An arginine on a helix stands out at this site on an archaeal MoaD/ThiS family protein. Beside it lie strands bearing phenylalanine, leucine and methionine, and beyond them a loop rich in basic residues. The binder is an antibody Fv, with its heavy chain (HC) and light chain (LC) each numbered sequentially. All structures and binding effects described here are inferred by computation, and none is measured.

Target: MLVKVRAFAQFREILGKEMDMNIPEGSTVLSLLRSIGASSPAFREQAFAGSGGPNDYILLMINRKRIDPLNDLSILLNEGDELAIFPPVAGG

Starting design: VH: QVQLVQSGAEVKKPGSSVKVSCKASGGSISNTYWSWVRQAPGQGLEWMGGISDKRQTANYAQKFQGRVTITADESTSTAYMELSSLRSEDTAVYYCARLIPNYGELDFWGQGTLVTVSS VL: DIVMTQSPDSLAVSLGERATINCKSSQSLYDSELGIYLLAWYQQKPGQPPKLLIYWSEFFYSGVPDRFSGSGSGTDFTLTISSLQAEDVAVYYCQQFLRYTRTFGQGTKVEIK

Predicted complex (target, then binder):
């Protein structure tokens, strides 16, 4: 199935502004993030904790709606879904 | 859940000053920016200014520069807006609001404080 | 200060029909460091404080119904209600938050036709 990934702030330099990814049916948000990290060591280094999950302060959005990186990573993706990824912003 | 509670309604005479308070309770919002927005009867929203509570740096809309003072007390989670040299056109509901951390939009609003300026 | 201009000033739409509100800024709201547009949309009902609907031109605030959407870039932005409901009768404001200033559009009143 085809999904769109949109990157923001410094993630644009690492991943590009947007890309289409062809992923298996039944993929989750977490499996998509891991696929991105596998193909981009720089993204993995900035976006993931050492345990293999994303840092909990990364801002994630599915179809322009914010999701909780602690509780929502098992959400199943559908054809045409869009994931937006923002790094943490310092200074609050 | 964060709540913003403002001081009560006030009736003021022209030429006087008013100071409105806004206290945050609940939740753990830190490093926030407070904004003050007013609305005259039947009119739109008008941003007055704001303050970074961490840096204690205030910014004001050009229209209010010189008449408004915005302060914040981190220890009490309270912000203040003082408007001086009041005129009848300053009759409005005054709102405080806080920003979503990191991104600058206003997601927590107080209940509003009616300030009536009449002779 | 950045001037925000909304159109129309008022709008009457039949239930279930599309409502479209435009907002224009006096300068670009693009933040090149973040790659976003620093524009928000608010809904205000009588006697209530405003409620945030849309931020960064297109992203949904928590609990906002799917019938609301935002779009636009540069200086031109649009709020769309795809199928107007009775509870959507309100005044809608755009707001810029570039740097330290915040300015609102004059508002657009949405009514049932």
């Amino acid at each position: 199935m085809l999904v769109k990934v949109r990157a923001f702030a410094q993630f644009r330099e690492i991943l590009g502004k947007e890309m289409d990814m062809n992923i298996p049916e039944g993929s989750t948000v977490l499996s998509l993030l891991r696929s991105i990290g596998a193909s981009s060591p720089a993204f993995r280094e900035q976006a993931f904790a050492g345990s293999g999950g994303p840092n909990d302060y990364i801002l994630l959005m599915i179809n322009r709606k914010r999701i909780d990186p602690l509780n929502d990573l098992s959400i199943l993706l559908n054809e045409g879904d869009e994931l937006a990824i923002f790094p943490p912003v310092a200074g609050g | 859940q964060v709540q913003l509670v403002q001081s009560g309604a006030e009736v003021k005479k022209p030429g006087s000053s008013v100071k409105v308070s806004c206290k945050a309770s609940g939740g753990s919002i830190s490093n926030t920016y407070w904004s003050w927005v007013r609305q005259a009867p039947g009119q739109g929203l008008e941003w007055m200014g704001g303050i970074s509570d961490k840096r204690q740096t205030a910014n004001y809309a050009q229209k209010f520069q010189g008449r408004v003072t915005i302060t914040a007390d981190e220890s009490t989670s309270t912000a203040y807006m003082e408007l001086s040299s009041l005129r009848s056109e300053d009759t409005a509901v005054y709102y405080c609001a806080r920003l979503i951390p990191n991104y600058g939009e206003l997601d927590f609003w107080g209940q509003g404080t009616l300030v009536t300026v009449s002779s | 200060d950045i001037v925000m201009t909304q159109s129309p000033d008022s709008l009457a739409v039949s239930l279930g029909e599309r409502a479209t509100i435009n907002c224009k800024s006096s300068q670009s709201l693009y933040d090149s460091e973040l790659g976003i547009y620093l524009l928000a949309w608010y809904q205000q009902k009588p006697g209530q404080p405003p409620k945030l609907l849309i931020y960064w031109s297109e992203f949904f605030y928590s609990g906002v119904p799917d019938r609301f959407s935002g779009s636009g870039s540069g200086t031109d932005f649009t709020l769309t209600i795809s199928s107007l409901q009775a509870e959507d009768v309100a005044v809608y404001y755009c707001q810029q938050f570039l740097r330290y200033t915040r300015t609102f559009g004059q508002g657009t009143k949405v009514e049932i036709k």

In the starting model, LC Y30, S32 and E33 hydrogen-bond to target R12, and LC L34 pairs its backbone with target A9. LC I36, Y55, W56 and F59 cover the hydrophobic strands, while LC F60 lies along target R64 and K65. LC E58 and D66 form salt bridges with target R6 and K65, respectively. HC N102 and Y103 rest against target V89, and Y103 also reaches target L59. This design is the first incumbent, the best so far, on which each mutant is built and against which it is judged.

With LC F59Y, predicted affinity falls sharply. The phenylalanine in CDR-L2 sits among target F8, M61, R64, A84 and F86, whereas the tyrosine mutant cannot be placed reliably on the target. The added hydroxyl probably lacks room or a hydrogen-bonding partner in these largely nonpolar surroundings.

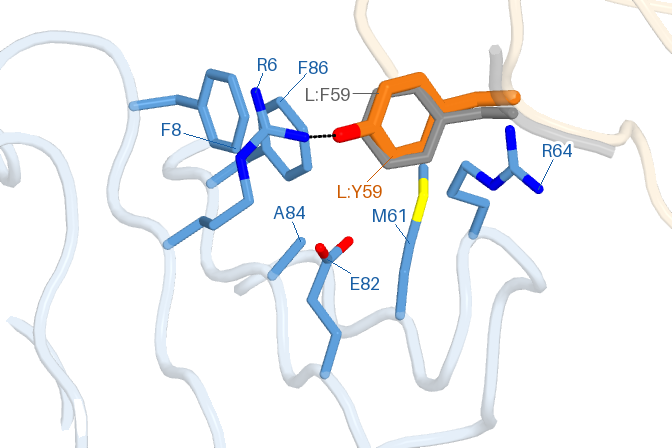
LC F59Y near target F8, M61, R64 and F86, with the old side chain in gray, the new one in orange and target residues in blue. Here and below, any dashes link polar atoms that lie close in one sampled model; the description keeps to bonds found in a majority of the models.

The combination of HC Y103W with LC E33V, G35R and F60L is strongly disfavored by the calculation. In the incumbent, HC Y103 lies against target L59 and V89, LC E33 and G35 are next to target R12, and LC F60 covers target R64 and K65. No dependable arrangement emerges for the mutant, so its contacts are unknown. An arginine near target R12 could be repelled and a tryptophan could crowd the HC contact, but neither is tested alone.

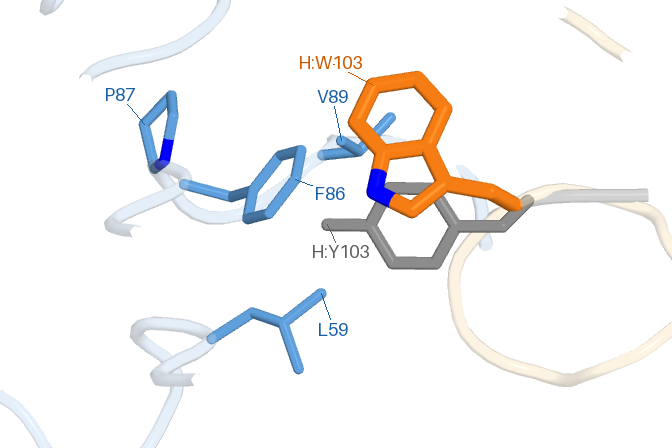
HC Y103W near target L59, F86 and V89, with the mutant laid onto the earlier design's pose.

For LC E33Q, L34F, Y55G and F59W together, predicted binding is greatly reduced. The first two replacements alter CDR-L1 residues whose backbones bond to target R12 and A9. Glycine removes the framework ring that covers target M61, and tryptophan enlarges the ring next to it. The model is too uncertain to show new contacts, though lost packing and crowding over the strands are both plausible.

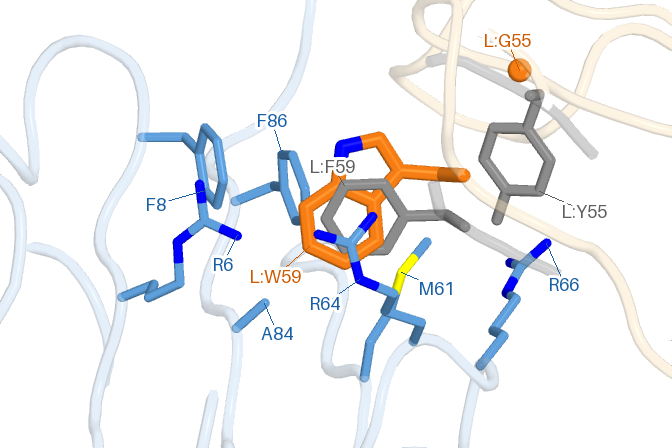
LC F59W and Y55G with target F8, M61, R64 and F86.

LC L34M with F60W raises predicted affinity, and this mutant becomes the incumbent. LC M34 keeps the backbone bond to target A9. LC W60 likewise keeps the backbone bond to target R64 and the packing against R64 and K65, while LC F59 loses touch with target A84. The broader indole may cover the long stems of the basic side chains better, or methionine may fit more flexibly. The contacts do not reveal which replacement helps.

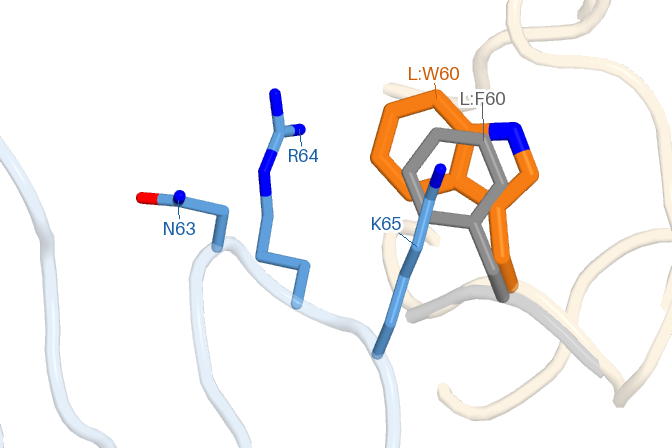
LC F60W beside target N63, R64 and K65.

Predicted binding is reduced by LC M34D. Aspartate retains the backbone bond to target A9, but elsewhere LC F59 loses its contact with target F86. Since that bond survives, the side chain evidently matters too. A short, charged group is probably costly to strip of water near target F86 and V89, where methionine is at ease. LC M34 stays.

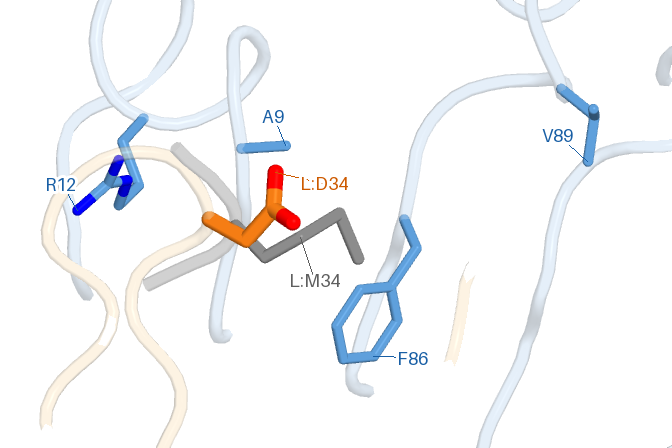
LC M34D among target A9, R12, F86 and V89.

The calculation heavily disfavors HC N102H combined with LC Y30E, M34F and E58I. Beforehand, HC N102 grazes target V89, LC Y30 bonds to target R12, LC M34 bonds to target A9, and LC E58 pairs with target R6. The mutant has no trustworthy placement. Isoleucine cannot form the salt bridge, which is one possible cost, and a glutamate introduced near target R12 is not enough to rescue the set.

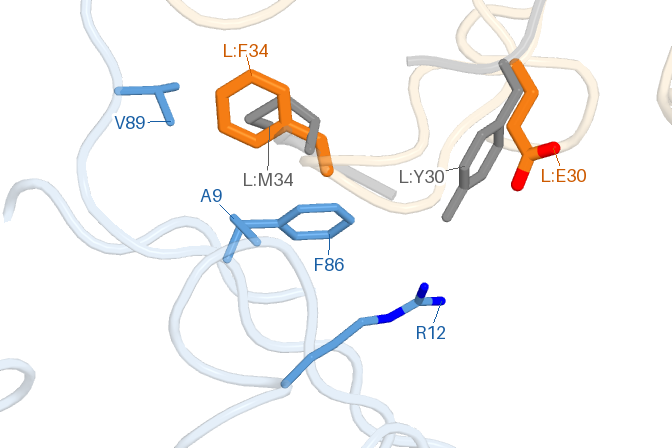
LC M34F and Y30E with target A9, R12, F86 and V89.

HC N102H and Y103F, together with LC W56K and R102S, bring a steep fall in predicted affinity. In the incumbent, HC N102 just reaches target V89, and HC Y103 packs against target L59 and R66 and hydrogen-bonds to the latter. LC W56 spans target L59, M61 and F86, while LC R102 has no lasting contact. How the mutant would sit is unresolved. Trading a large ring for a charge over the hydrophobic strands is a likely liability, though the other replacements may contribute.

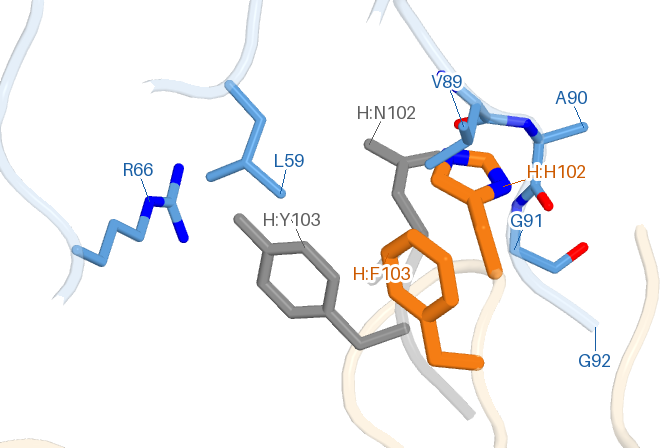
HC N102H and Y103F near target L59, R66 and V89, with the mutant superimposed on the earlier design's pose.

Pairing HC Y103L with LC E33L greatly reduces predicted binding. HC L103 only brushes target L59 and R66, giving up the tyrosine's packing and hydrogen bond. LC L33 still bonds to target R12 through its backbone, but no longer offers a negative charge near that arginine. Either loss could matter, and the pair does not separate them.

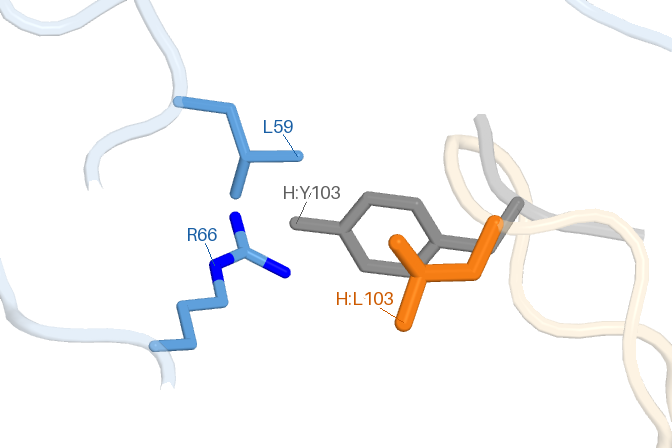
HC Y103L with target L59 and R66.

HC G104K is favored by the calculation and joins the incumbent. Neither the glycine nor the lysine at this CDR-H3 position makes a persistent contact with the target, so contacts do not explain the gain. Replacing glycine may restrict the loop and steady the neighboring HC Y103, but that is conjecture.

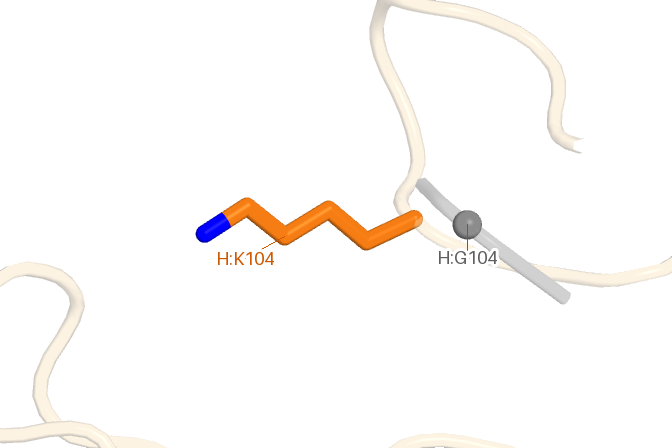
HC G104K, with no target residue close enough to be drawn.

With LC E33D and S57A, predicted binding is essentially unchanged. Aspartate preserves both the negative charge and the backbone bond to target R12, and LC position 57 stays clear of the target with either residue. LC M34 gains a contact with target F86, to no evident net benefit. The shorter acid appears tolerable, but neither replacement is kept.

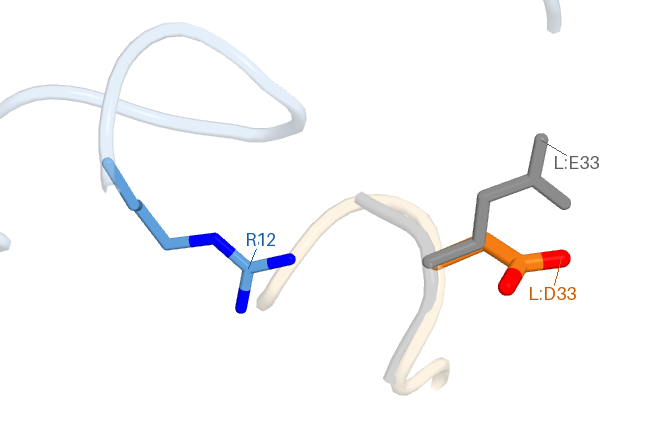
LC E33D beside target R12.

HC N31I and Y103L with LC M34H and G35S leave predicted affinity about level. HC position 31 remains out of contact, and HC L103 again only skims target L59 and R66. LC H34 gives up the bond to target A9, instead packing on target V89 and bonding to the backbone of target A90. LC S35, where glycine hardly touched, packs against target F8 and R12 and bonds to the A9 backbone. LC W56 also reaches target V89, but LC Y30, S32 and E33 lose their bonds to target R12. Gains seem to offset losses, so HC Y103L need not be ruinous in every setting. The incumbent is retained.

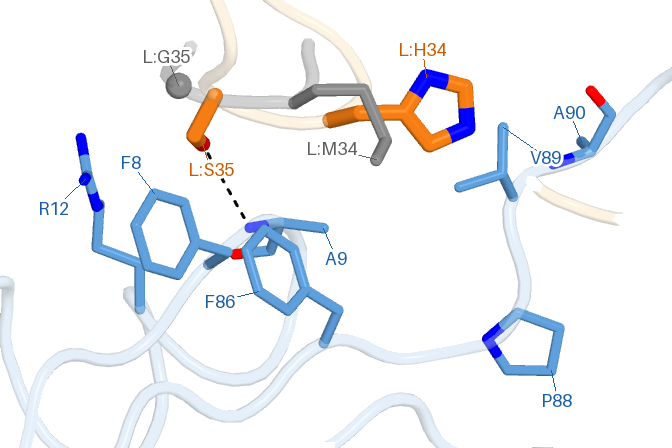
LC M34H and G35S with target F8, A9, R12, V89 and A90.

Predicted affinity rises with HC S52D, R55L and P101E plus LC Y30F, and all are carried forward. HC R55 and P101 had faint contacts with target G92 and V89, respectively, and none of the new HC side chains engages the target steadily. LC F30 loses the tyrosine's hydrogen bond and only grazes target R12, while LC M34 gains packing against target F86. That hydrogen bond is thus dispensable here. A more negative binder may suit this basic site, but the contacts single out no cause.

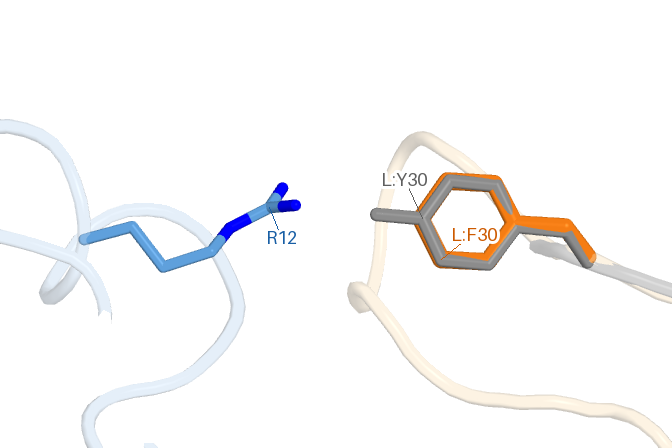
LC Y30F next to target R12.

The mutant carrying HC N102S and LC E58D is strongly disfavored by the calculation. Serine packs against target V89 as asparagine did. LC D58 still packs against target R64 and adds a backbone bond to it, but the salt bridge with target R6 disappears, as does the close approach to the like charge of target E82. The shorter acid probably cannot reach R6. This is the likelier cause, although the serine is not ruled out.

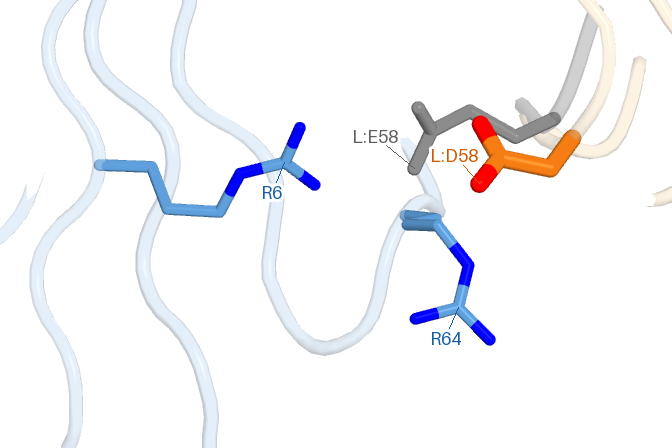
LC E58D with target R6 and R64.

HC I100E makes no appreciable difference to predicted binding. Neither isoleucine nor glutamate holds a contact from this CDR-H3 position, despite target R66 nearby. Extra negative charge is apparently not sufficient by itself, and the incumbent keeps isoleucine.

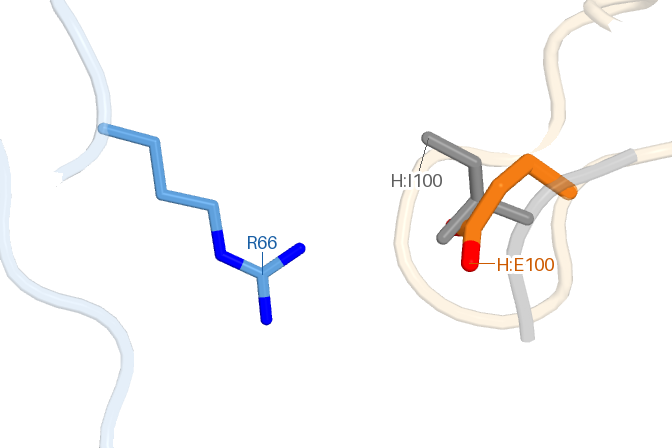
HC I100E in the vicinity of target R66.

With LC F30L and G35R, predicted affinity falls. Leucine loses the light touch of phenylalanine on target R12, while LC R35 presses against R12, bringing positive charges together. LC S32 and E33 lose their backbone bonds to R12 and LC M34 leaves target F86, although LC G70 gains a backbone bond to target R64. Repulsion may displace CDR-L1, with the smaller residue at position 30 possibly adding to the loss.

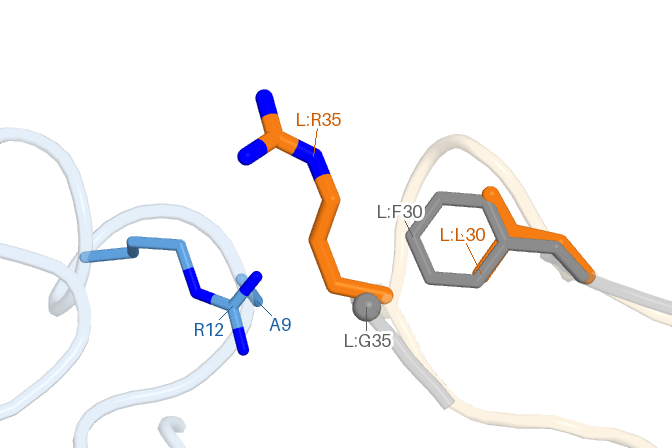
LC G35R and F30L with target A9 and R12.

The best design overall carries HC S52D, R55L, P101E and G104K with LC Y30F, L34M and F60W. Its predicted binding is much improved over the start, and its interface is modelled with confidence.

Final design: VH: QVQLVQSGAEVKKPGSSVKVSCKASGGSISNTYWSWVRQAPGQGLEWMGGIDDKLQTANYAQKFQGRVTITADESTSTAYMELSSLRSEDTAVYYCARLIENYKELDFWGQGTLVTVSS VL: DIVMTQSPDSLAVSLGERATINCKSSQSLFDSEMGIYLLAWYQQKPGQPPKLLIYWSEFWYSGVPDRFSGSGSGTDFTLTISSLQAEDVAVYYCQQFLRYTRTFGQGTKVEIK

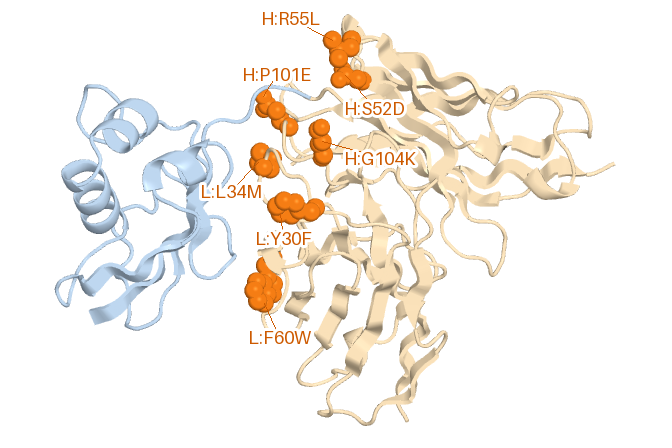
The whole final complex, with the target in pale blue, the binder in pale orange and side chains that differ from the start as orange spheres.

The predictions favor a binder that covers target F8, L59, M61 and F86 with hydrophobic side chains, here LC I36, Y55, W56 and F59. Position 59 prefers phenylalanine to tyrosine. The basic residues are best met by a glutamate at LC 58, long enough to reach target R6, and by LC W60 along target R64 and K65, with LC D66 pairing with K65. CDR-L1 holds target R12 and A9 through its backbone, and the better-scoring arrangements have an acid at LC 33, methionine at 34 and a small residue at 35. HC N102 and Y103 complete the contact at target V89 and L59, and lysine is favored over glycine at HC 104 without touching the target.

The predictions argue against a hydroxyl on the LC 59 ring and aspartate at LC 34. With less certainty, because the replacements come in groups, they also discourage a positive charge beside target R12, a shorter or uncharged residue at LC 58, and removing the rings at LC 55 and 56.